Substitutions in a nanobody against a Granulicella mallensis protein

The target is a condensation domain-containing protein from Granulicella mallensis.

Target sequence: MQQSAEKSIWIGMAAVKPRPGSETLSGSVSGAFVNVLTWASDSFEFREKAKELMDYLALDLIGVEDEEPLSERQKTGDMEPDITQIALEMKDNLRSIRYTTFHTWTETNA

Starting nanobody, numbered sequentially along the chain: QVQLQESGGGLVQAGGSLRLSCAASGNTKYTKFIGWYRQAPGKEREFVAAIFREGETLYADSVKGRFTISRDNAKNTVYLQMNSLKPEDTAVYYCASFFPFYWGQGTQVTVSS

The two are predicted to dock like this:
Amino acid sequence: MQQSAEKSIWIGMAAVKPRPGSETLSGSVSGAFVNVLTWASDSFEFREKAKELMDYLALDLIGVEDEEPLSERQKTGDMEPDITQIALEMKDNLRSIRYTTFHTWTETNA
Amino acid sequence: QVQLQESGGGLVQAGGSLRLSCAASGNTKYTKFIGWYRQAPGKEREFVAAIFREGETLYADSVKGRFTISRDNAKNTVYLQMNSLKPEDTAVYYCASFFPFYWGQGTQVTVSS
């Protein structure tokens, strides 16, 4: 039986909004965009794990975009340095679900 | 690499309208989820609006009801229709892709009172 032979690191962008009580996105934050990285075999598993992460963080997952194997993403040019470092750290933990810096927004005065 | 070209900025009196365009070219695989940000002098860049691959939209509360984001898939172009403009909407407006997170030089919008 091959363990994780079919899995690879996937990346995709999640749009989220904080639930009441979220410590990850608190105060005046109204929402955020963030890249998620996780071991997965397809987009359904990626989205399932992204949802699981956001539930744990007390965030509502509004959408997931452009999920694909990280190897496919790397073919398109330069990667942000933090994505490369996170992927290196994930090599030893097939259960890890990682995320980058949140790109947040707040309520603005009219 | 994706390329995003903003256009449509200018000077307008308060209460007026402008339509900004964001034309996508190059690797358009990542251009189905596009957003607009803006930055006024001395302030942090802030989110304005985004449109998802499936057409769902998000707006900052400060622009809801006044701004409309839309997409023309045939032209690989995203629009920001800005109505009822206020002096506090004055800023450089940036079109952004969200993977990798990237935006260009922006387009200036100036709303005079």

All structures and binding effects here are model predictions, not experimental findings.

1. The binder's Arg53, in CDR2, forms salt bridges with target Glu65 and Asp66 but lies near target Arg47. Is R53S a neutral change for binding? Prediction: no, it is beneficial, and this variant becomes the running best. Ser53 keeps a backbone hydrogen bond to Glu65 and adds a side-chain one. Relief from repulsion by Arg47 may outweigh the lost salt bridges.

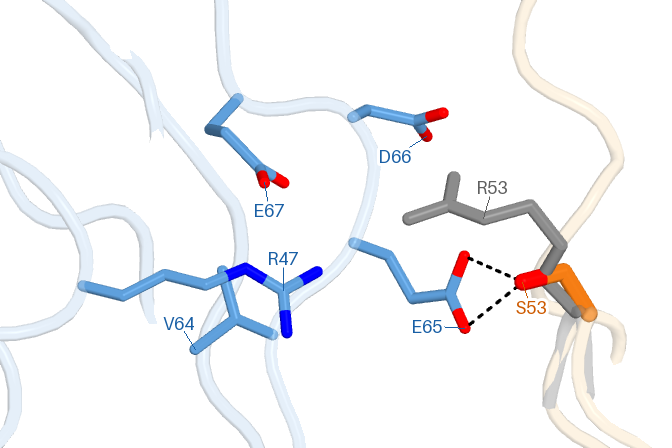
R53S near target Arg47, Glu65 and Asp66, with the old side chain gray, the new one orange and target residues blue. Only one of the repeated predictions is pictured each time, with dashes for its possible hydrogen bonds; the description keeps to bonds found in a majority of the models.

2. In CDR1, Tyr30 rests against target Asp66, Glu68, Arg73 and Thr76, hydrogen bonding to Glu68. In CDR2, Phe52 covers target Ala15, Gly63 and Glu65. Does pairing Y30R with F52V leave binding unchanged? Prediction: no, it drops sharply, and the running best stands. The model cannot place this variant reliably. Two aromatic contacts go at once, so neither substitution can be singled out.

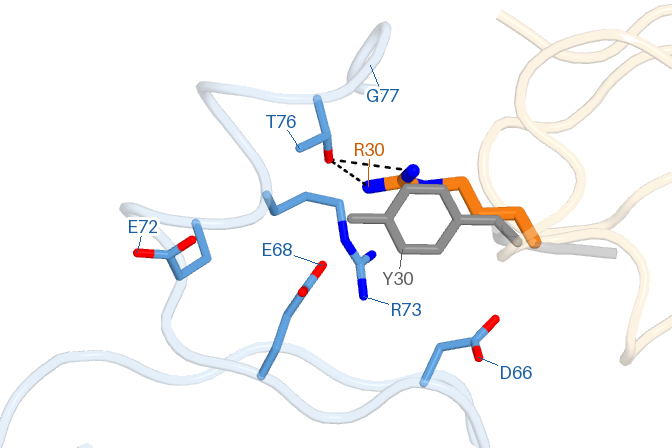
Y30R with target Asp66, Glu68, Arg73 and Thr76.

3. F52Y adds a hydroxyl to the ring lying on target Ala15, Gly63 and Glu65. Is this variant a worse binder than the running best? Prediction: yes, far worse, so Phe52 stays. No dependable binding arrangement emerges, perhaps because the site has neither room nor a partner for the hydroxyl.

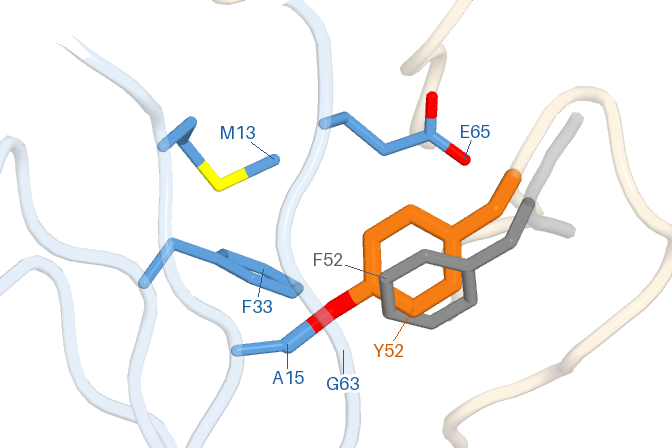
F52Y with target Ala15, Gly63 and Glu65.

4. Y30G removes the side chain that touches target Asp66, Glu68, Arg73 and Thr76. Does it make the association less stable? Prediction: yes, and it is set aside. The binder's position becomes uncertain. Glycine offers nothing to replace the ring's packing or the bond to Glu68, and may also loosen the loop.

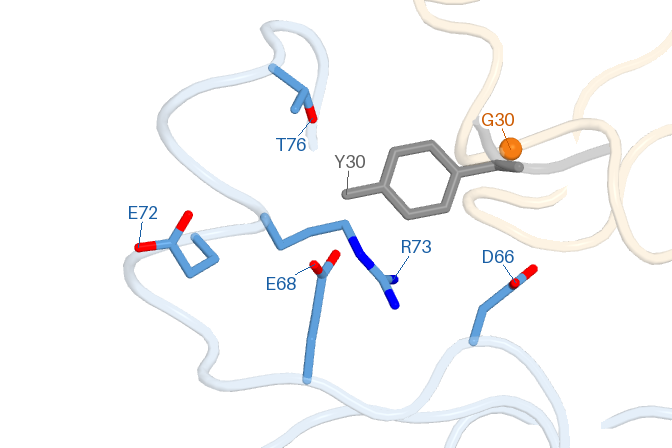
Y30G with target Asp66, Glu68, Arg73 and Thr76.

5. Y30S keeps a hydroxyl but drops the ring that carries it toward target Glu68. Does it raise binding? Prediction: it doesn't; it lowers it, and Tyr30 stays. Again the model settles on no clear complex. Serine is probably too short to do tyrosine's job.

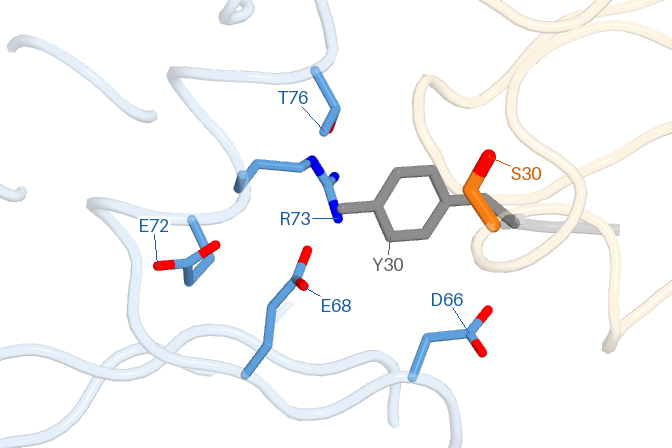
Y30S with target Asp66, Glu68, Arg73 and Thr76.

6. In CDR2, Ala50 has no consistent target contact, while Phe52 covers target Ala15, Gly63 and Glu65. With A50I and F52Q, is binding tighter or looser? Prediction: much looser, and both are dropped. There is no trustworthy structure to inspect. Crowding by isoleucine or a polar amide on a largely nonpolar patch could be responsible.

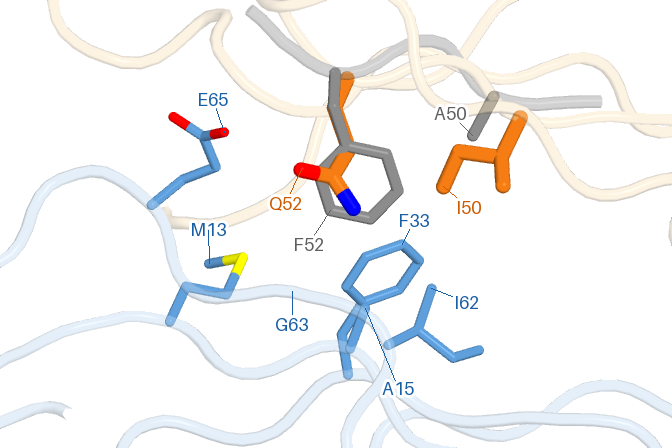
A50I and F52Q with target Ala15, Phe33, Gly63 and Glu65.

7. The binder's Phe33, in CDR1, sits against the target's Met13, Phe33 and Glu65. Is F33S neutral for binding? Prediction: no, it is detrimental, and it is not kept. The docking becomes uncertain, plausibly because a small polar side chain leaves the target's methionine and phenylalanine uncovered.

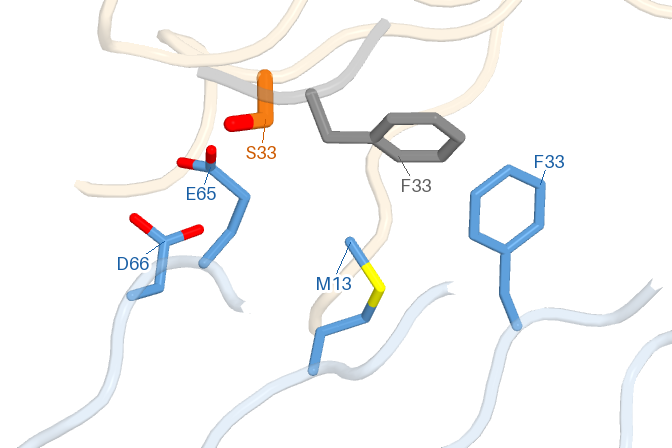
F33S with target Met13, Phe33 and Glu65.

8. Lys32, in CDR1, only grazes target Glu65, and Phe52 lies on target Ala15, Gly63 and Glu65. Do K32G and F52L together leave binding unchanged? Prediction: no, it rises substantially, giving a new running best. Gly32 still grazes Glu65, while Leu52 contacts Met13 and Gly63. Binder Glu54 gains a salt bridge to target Arg47, and binder Asp61 loses a backbone hydrogen bond to target Glu107. CDR2 may be seated better, though the credit belongs to the pair.

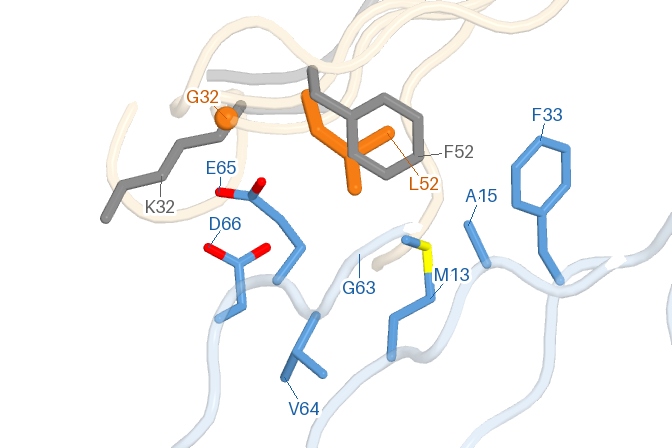
K32G and F52L with target Met13, Ala15, Gly63 and Glu65.

9. Tyr59, in CDR2, just brushes target Trp105. Is the Y59V variant a worse binder than the running best? Prediction: yes, so Tyr59 stays. Val59 has no lasting target contact, and binder Leu52 loses target Met13. The tyrosine may help position the loop.

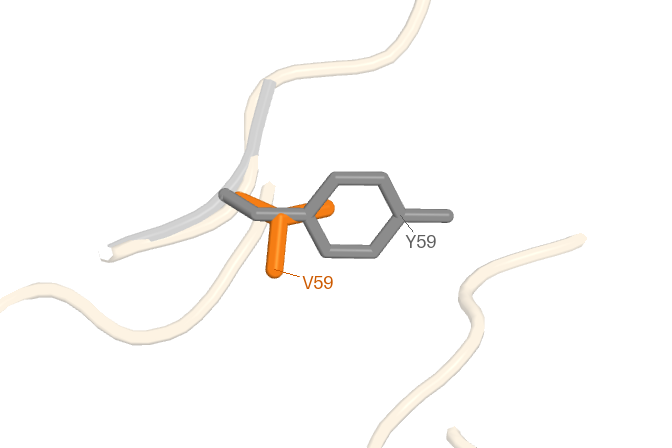
Y59V, with no target residue near enough to draw.

10. Phe98, in CDR3, nestles among target Met13, Phe33, Val34, Asn35 and His103. Does F98L make the association less stable? Prediction: yes, much less, and it is discarded. Leu98 reaches only Phe33, and binder Leu52 slides from Met13 and Gly63 to Glu65. New contacts from binder Ser62 and Phe99 do not compensate. This site seems to need a broad ring as well as hydrophobicity.

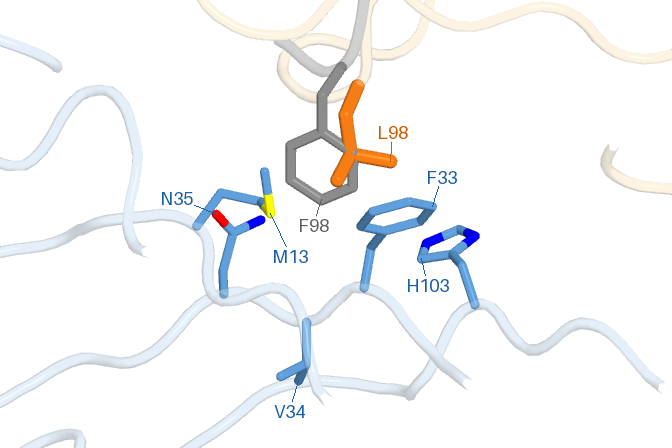
F98L with target Met13, Phe33, Val34, Asn35 and His103.

11. Binder Tyr30 still bonds to target Glu68, and binder Phe33 touches the target's Met13 and Phe33. Does combining Y30G and F33Y raise binding? Prediction: it doesn't; it lowers it greatly, and neither is kept. No reliable complex results. Y30G hurt on an earlier design, but the share due to F33Y is unknown.

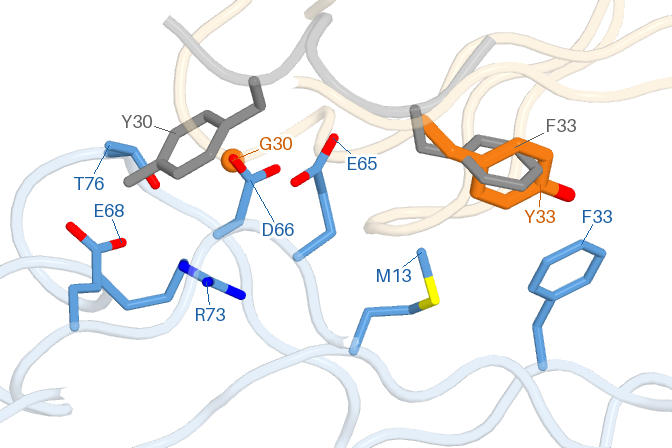
Y30G and F33Y with target Met13, Phe33, Glu68 and Arg73.

12. Y30R, now alone, replaces the ring against target Asp66, Glu68, Arg73 and Thr76 with a long, positive side chain. Is binding tighter or looser? Prediction: looser, so the running best holds. Arg30 forms a salt bridge with Glu68 and hydrogen bonds to Thr76 and the Glu72 backbone, but sits near Arg73. Binder Leu52 also leaves Met13 and Gly63. Repulsion and disturbed packing probably outweigh the new bonds.

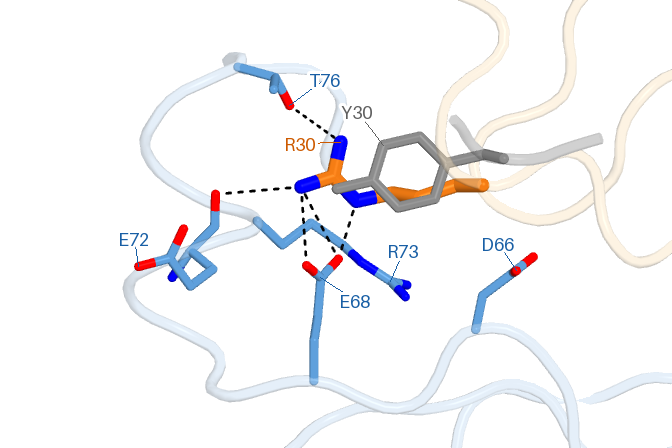
Y30R with target Asp66, Glu68, Glu72, Arg73 and Thr76.

13. Y30F keeps the ring and removes only the hydroxyl, the likely donor to target Glu68. Is this a neutral change? Prediction: no, it is highly detrimental, and Tyr30 remains. The model finds no convincing placement, suggesting that a ring needs a polar tip among these charged residues.

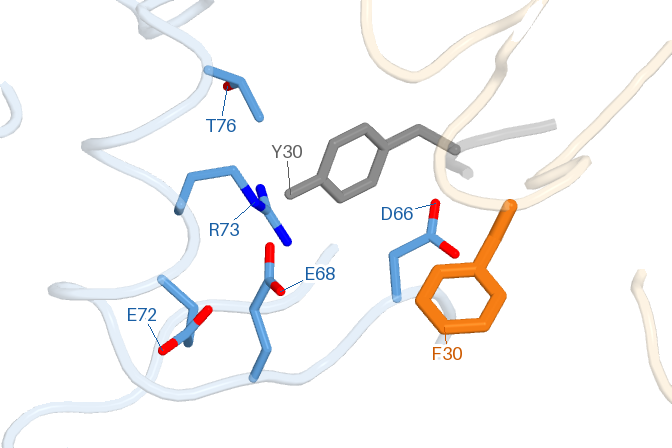
Y30F with target Asp66, Glu68, Arg73 and Thr76.

14. Binder Phe33 contacts the target's Met13 and Phe33, and Leu52 contacts Met13 and Gly63. Do F33Y and L52F leave binding unchanged? Prediction: no, it falls steeply, and both are dropped. Tyr33 keeps the same partners, but Phe52 touches only Ala15, and the salt bridge from binder Glu54 to target Arg47 disappears. The larger ring may displace CDR2, though the new hydroxyl could also contribute.

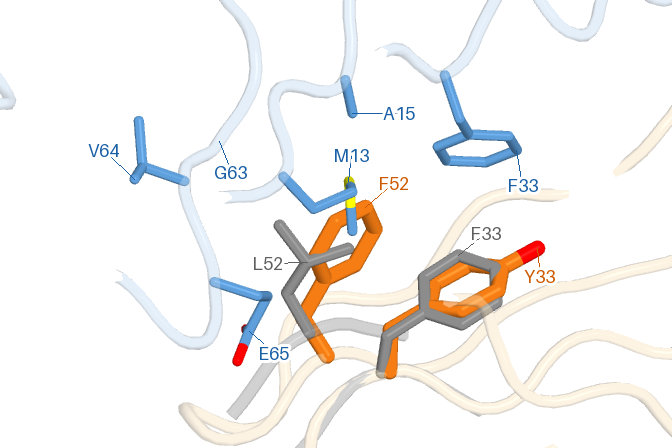
F33Y and L52F with target Met13, Ala15, Phe33 and Gly63.

15. Glu56, in CDR2, leans on target Ile62. Is the E56S variant a worse binder than the running best? Prediction: yes, so Glu56 stays. Ser56 hardly reaches Ile62, while binder Leu52 loses Met13 and binder Glu54 loses Arg47. Glutamate's longer side chain may brace the loop.

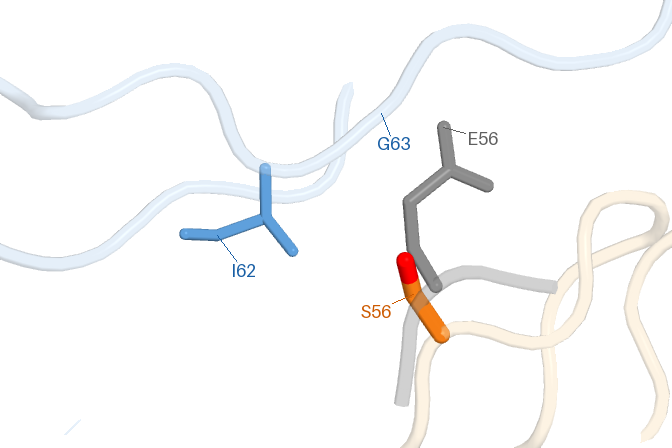
E56S with target Ile62 and Gly63.

16. Y30Q puts a flexible amide where tyrosine packs against target Arg73 and bonds to Glu68. Does it make the association less stable? Prediction: yes, markedly, and it is not kept. The binding arrangement is unresolved. Hydrogen bonding ability without the ring appears insufficient.

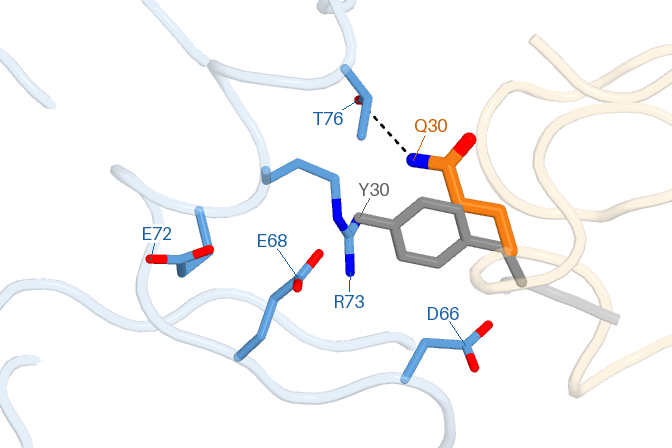
Y30Q with target Asp66, Glu68, Arg73 and Thr76.

17. Phe99, in CDR3, lies against target Arg73. Does F99G raise binding? Prediction: it doesn't; it lowers it severely, so Phe99 stays. Gly99 makes a backbone hydrogen bond to Arg73, but binder Leu52 leaves Met13 and Gly63, and binder Phe98 loses Asn35. The ring probably anchors CDR3 in a way that one hydrogen bond cannot.

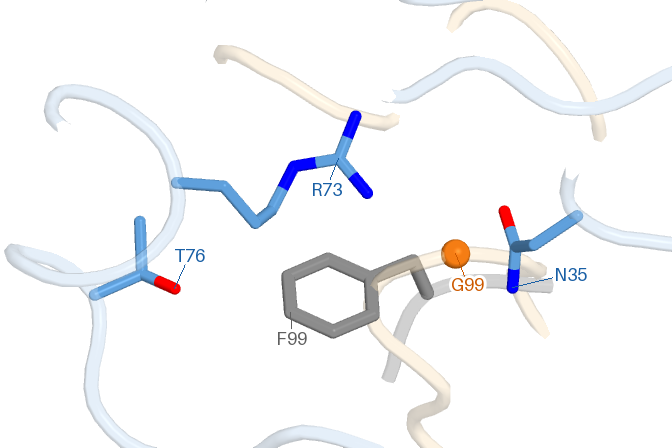
F99G with target Asn35, Arg73 and Thr76.

18. Phe101, in CDR3, makes no persistent target contact in the running best. With F101Q, is binding tighter or looser? Prediction: tighter, and this becomes the running best. Gln101 makes no steady contact either. However, binder Phe99 gains a backbone hydrogen bond to target Arg73 and binder Pro100 meets target Thr76, while Phe98 loses Asn35. The benefit seems indirect, perhaps through a resettled loop.

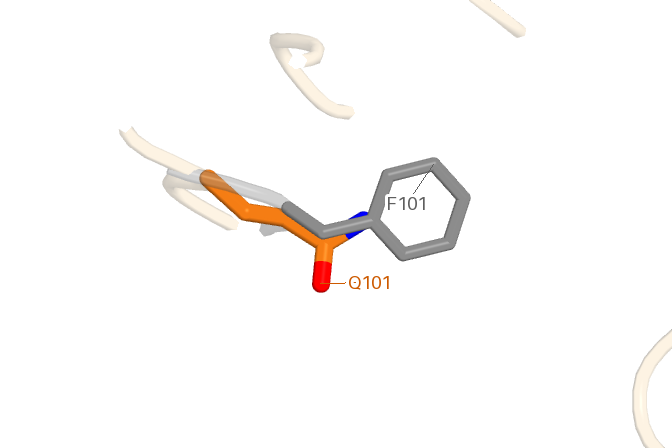
F101Q, with no target residue near enough to draw.

19. Binder Tyr59 now makes a backbone hydrogen bond to target Trp105. Is Y59V neutral in this setting? Prediction: no, it is detrimental, and it is dropped. Val59 only skims Trp105. Valine has the same backbone groups, so the lost bond suggests that tyrosine's side chain helps hold them in place.

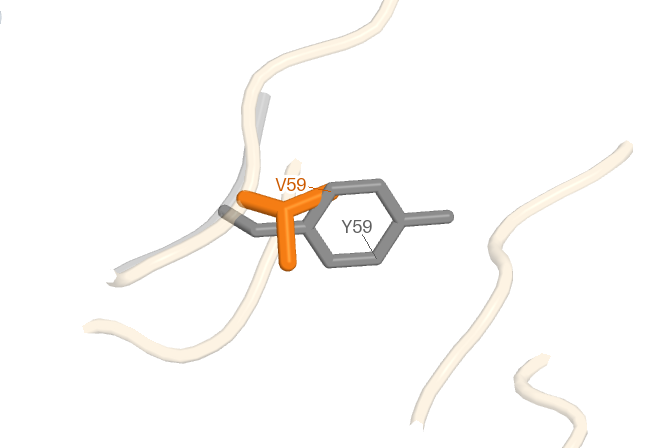
Y59V, with no target residue close enough to show.

The best design overall is variant 18, carrying K32G, F52L, R53S and F101Q. It is predicted to bind far better than the start, with a confidently modelled interface.

Final sequence: QVQLQESGGGLVQAGGSLRLSCAASGNTKYTGFIGWYRQAPGKEREFVAAILSEGETLYADSVKGRFTISRDNAKNTVYLQMNSLKPEDTAVYYCASFFPQYWGQGTQVTVSS

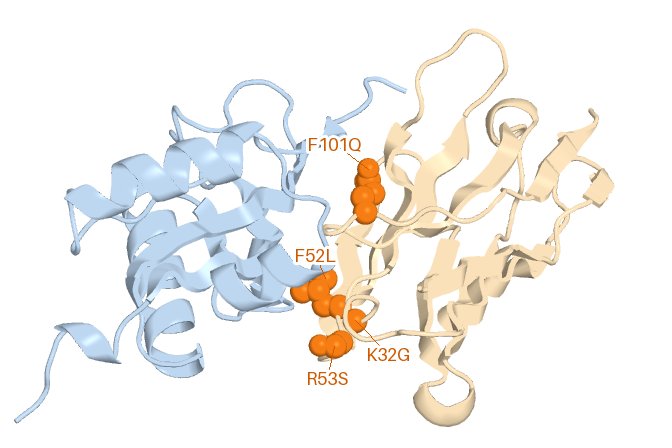
The final complex, with the target pale blue, the binder pale orange and side chains that differ from the start as orange spheres.

The predictions favor a hydrophobic core over the target's Met13, Phe33 and Trp105, supplied by binder Phe33, Phe47, Leu58 and Phe98. Beside it, they favor phenylalanine at binder position 99 against the helix bearing target Arg73, and tyrosine at 30, whose ring and hydroxyl both seem needed near target Glu68.

In CDR2, the favored residues are leucine at 52 (accompanied by Gly32 in CDR1), a small hydrogen bonder at 53 for target Glu65, glutamate at 54 for target Arg47, and the original Glu56 and Tyr59. Position 101, in CDR3, does better with polar glutamine than with phenylalanine.

The predictions argue against shrinking the aromatics at binder positions 30, 33, 59, 98 and 99, putting tyrosine at 52, or placing positive charge beside target Arg47 or Arg73, even when it brings a salt bridge.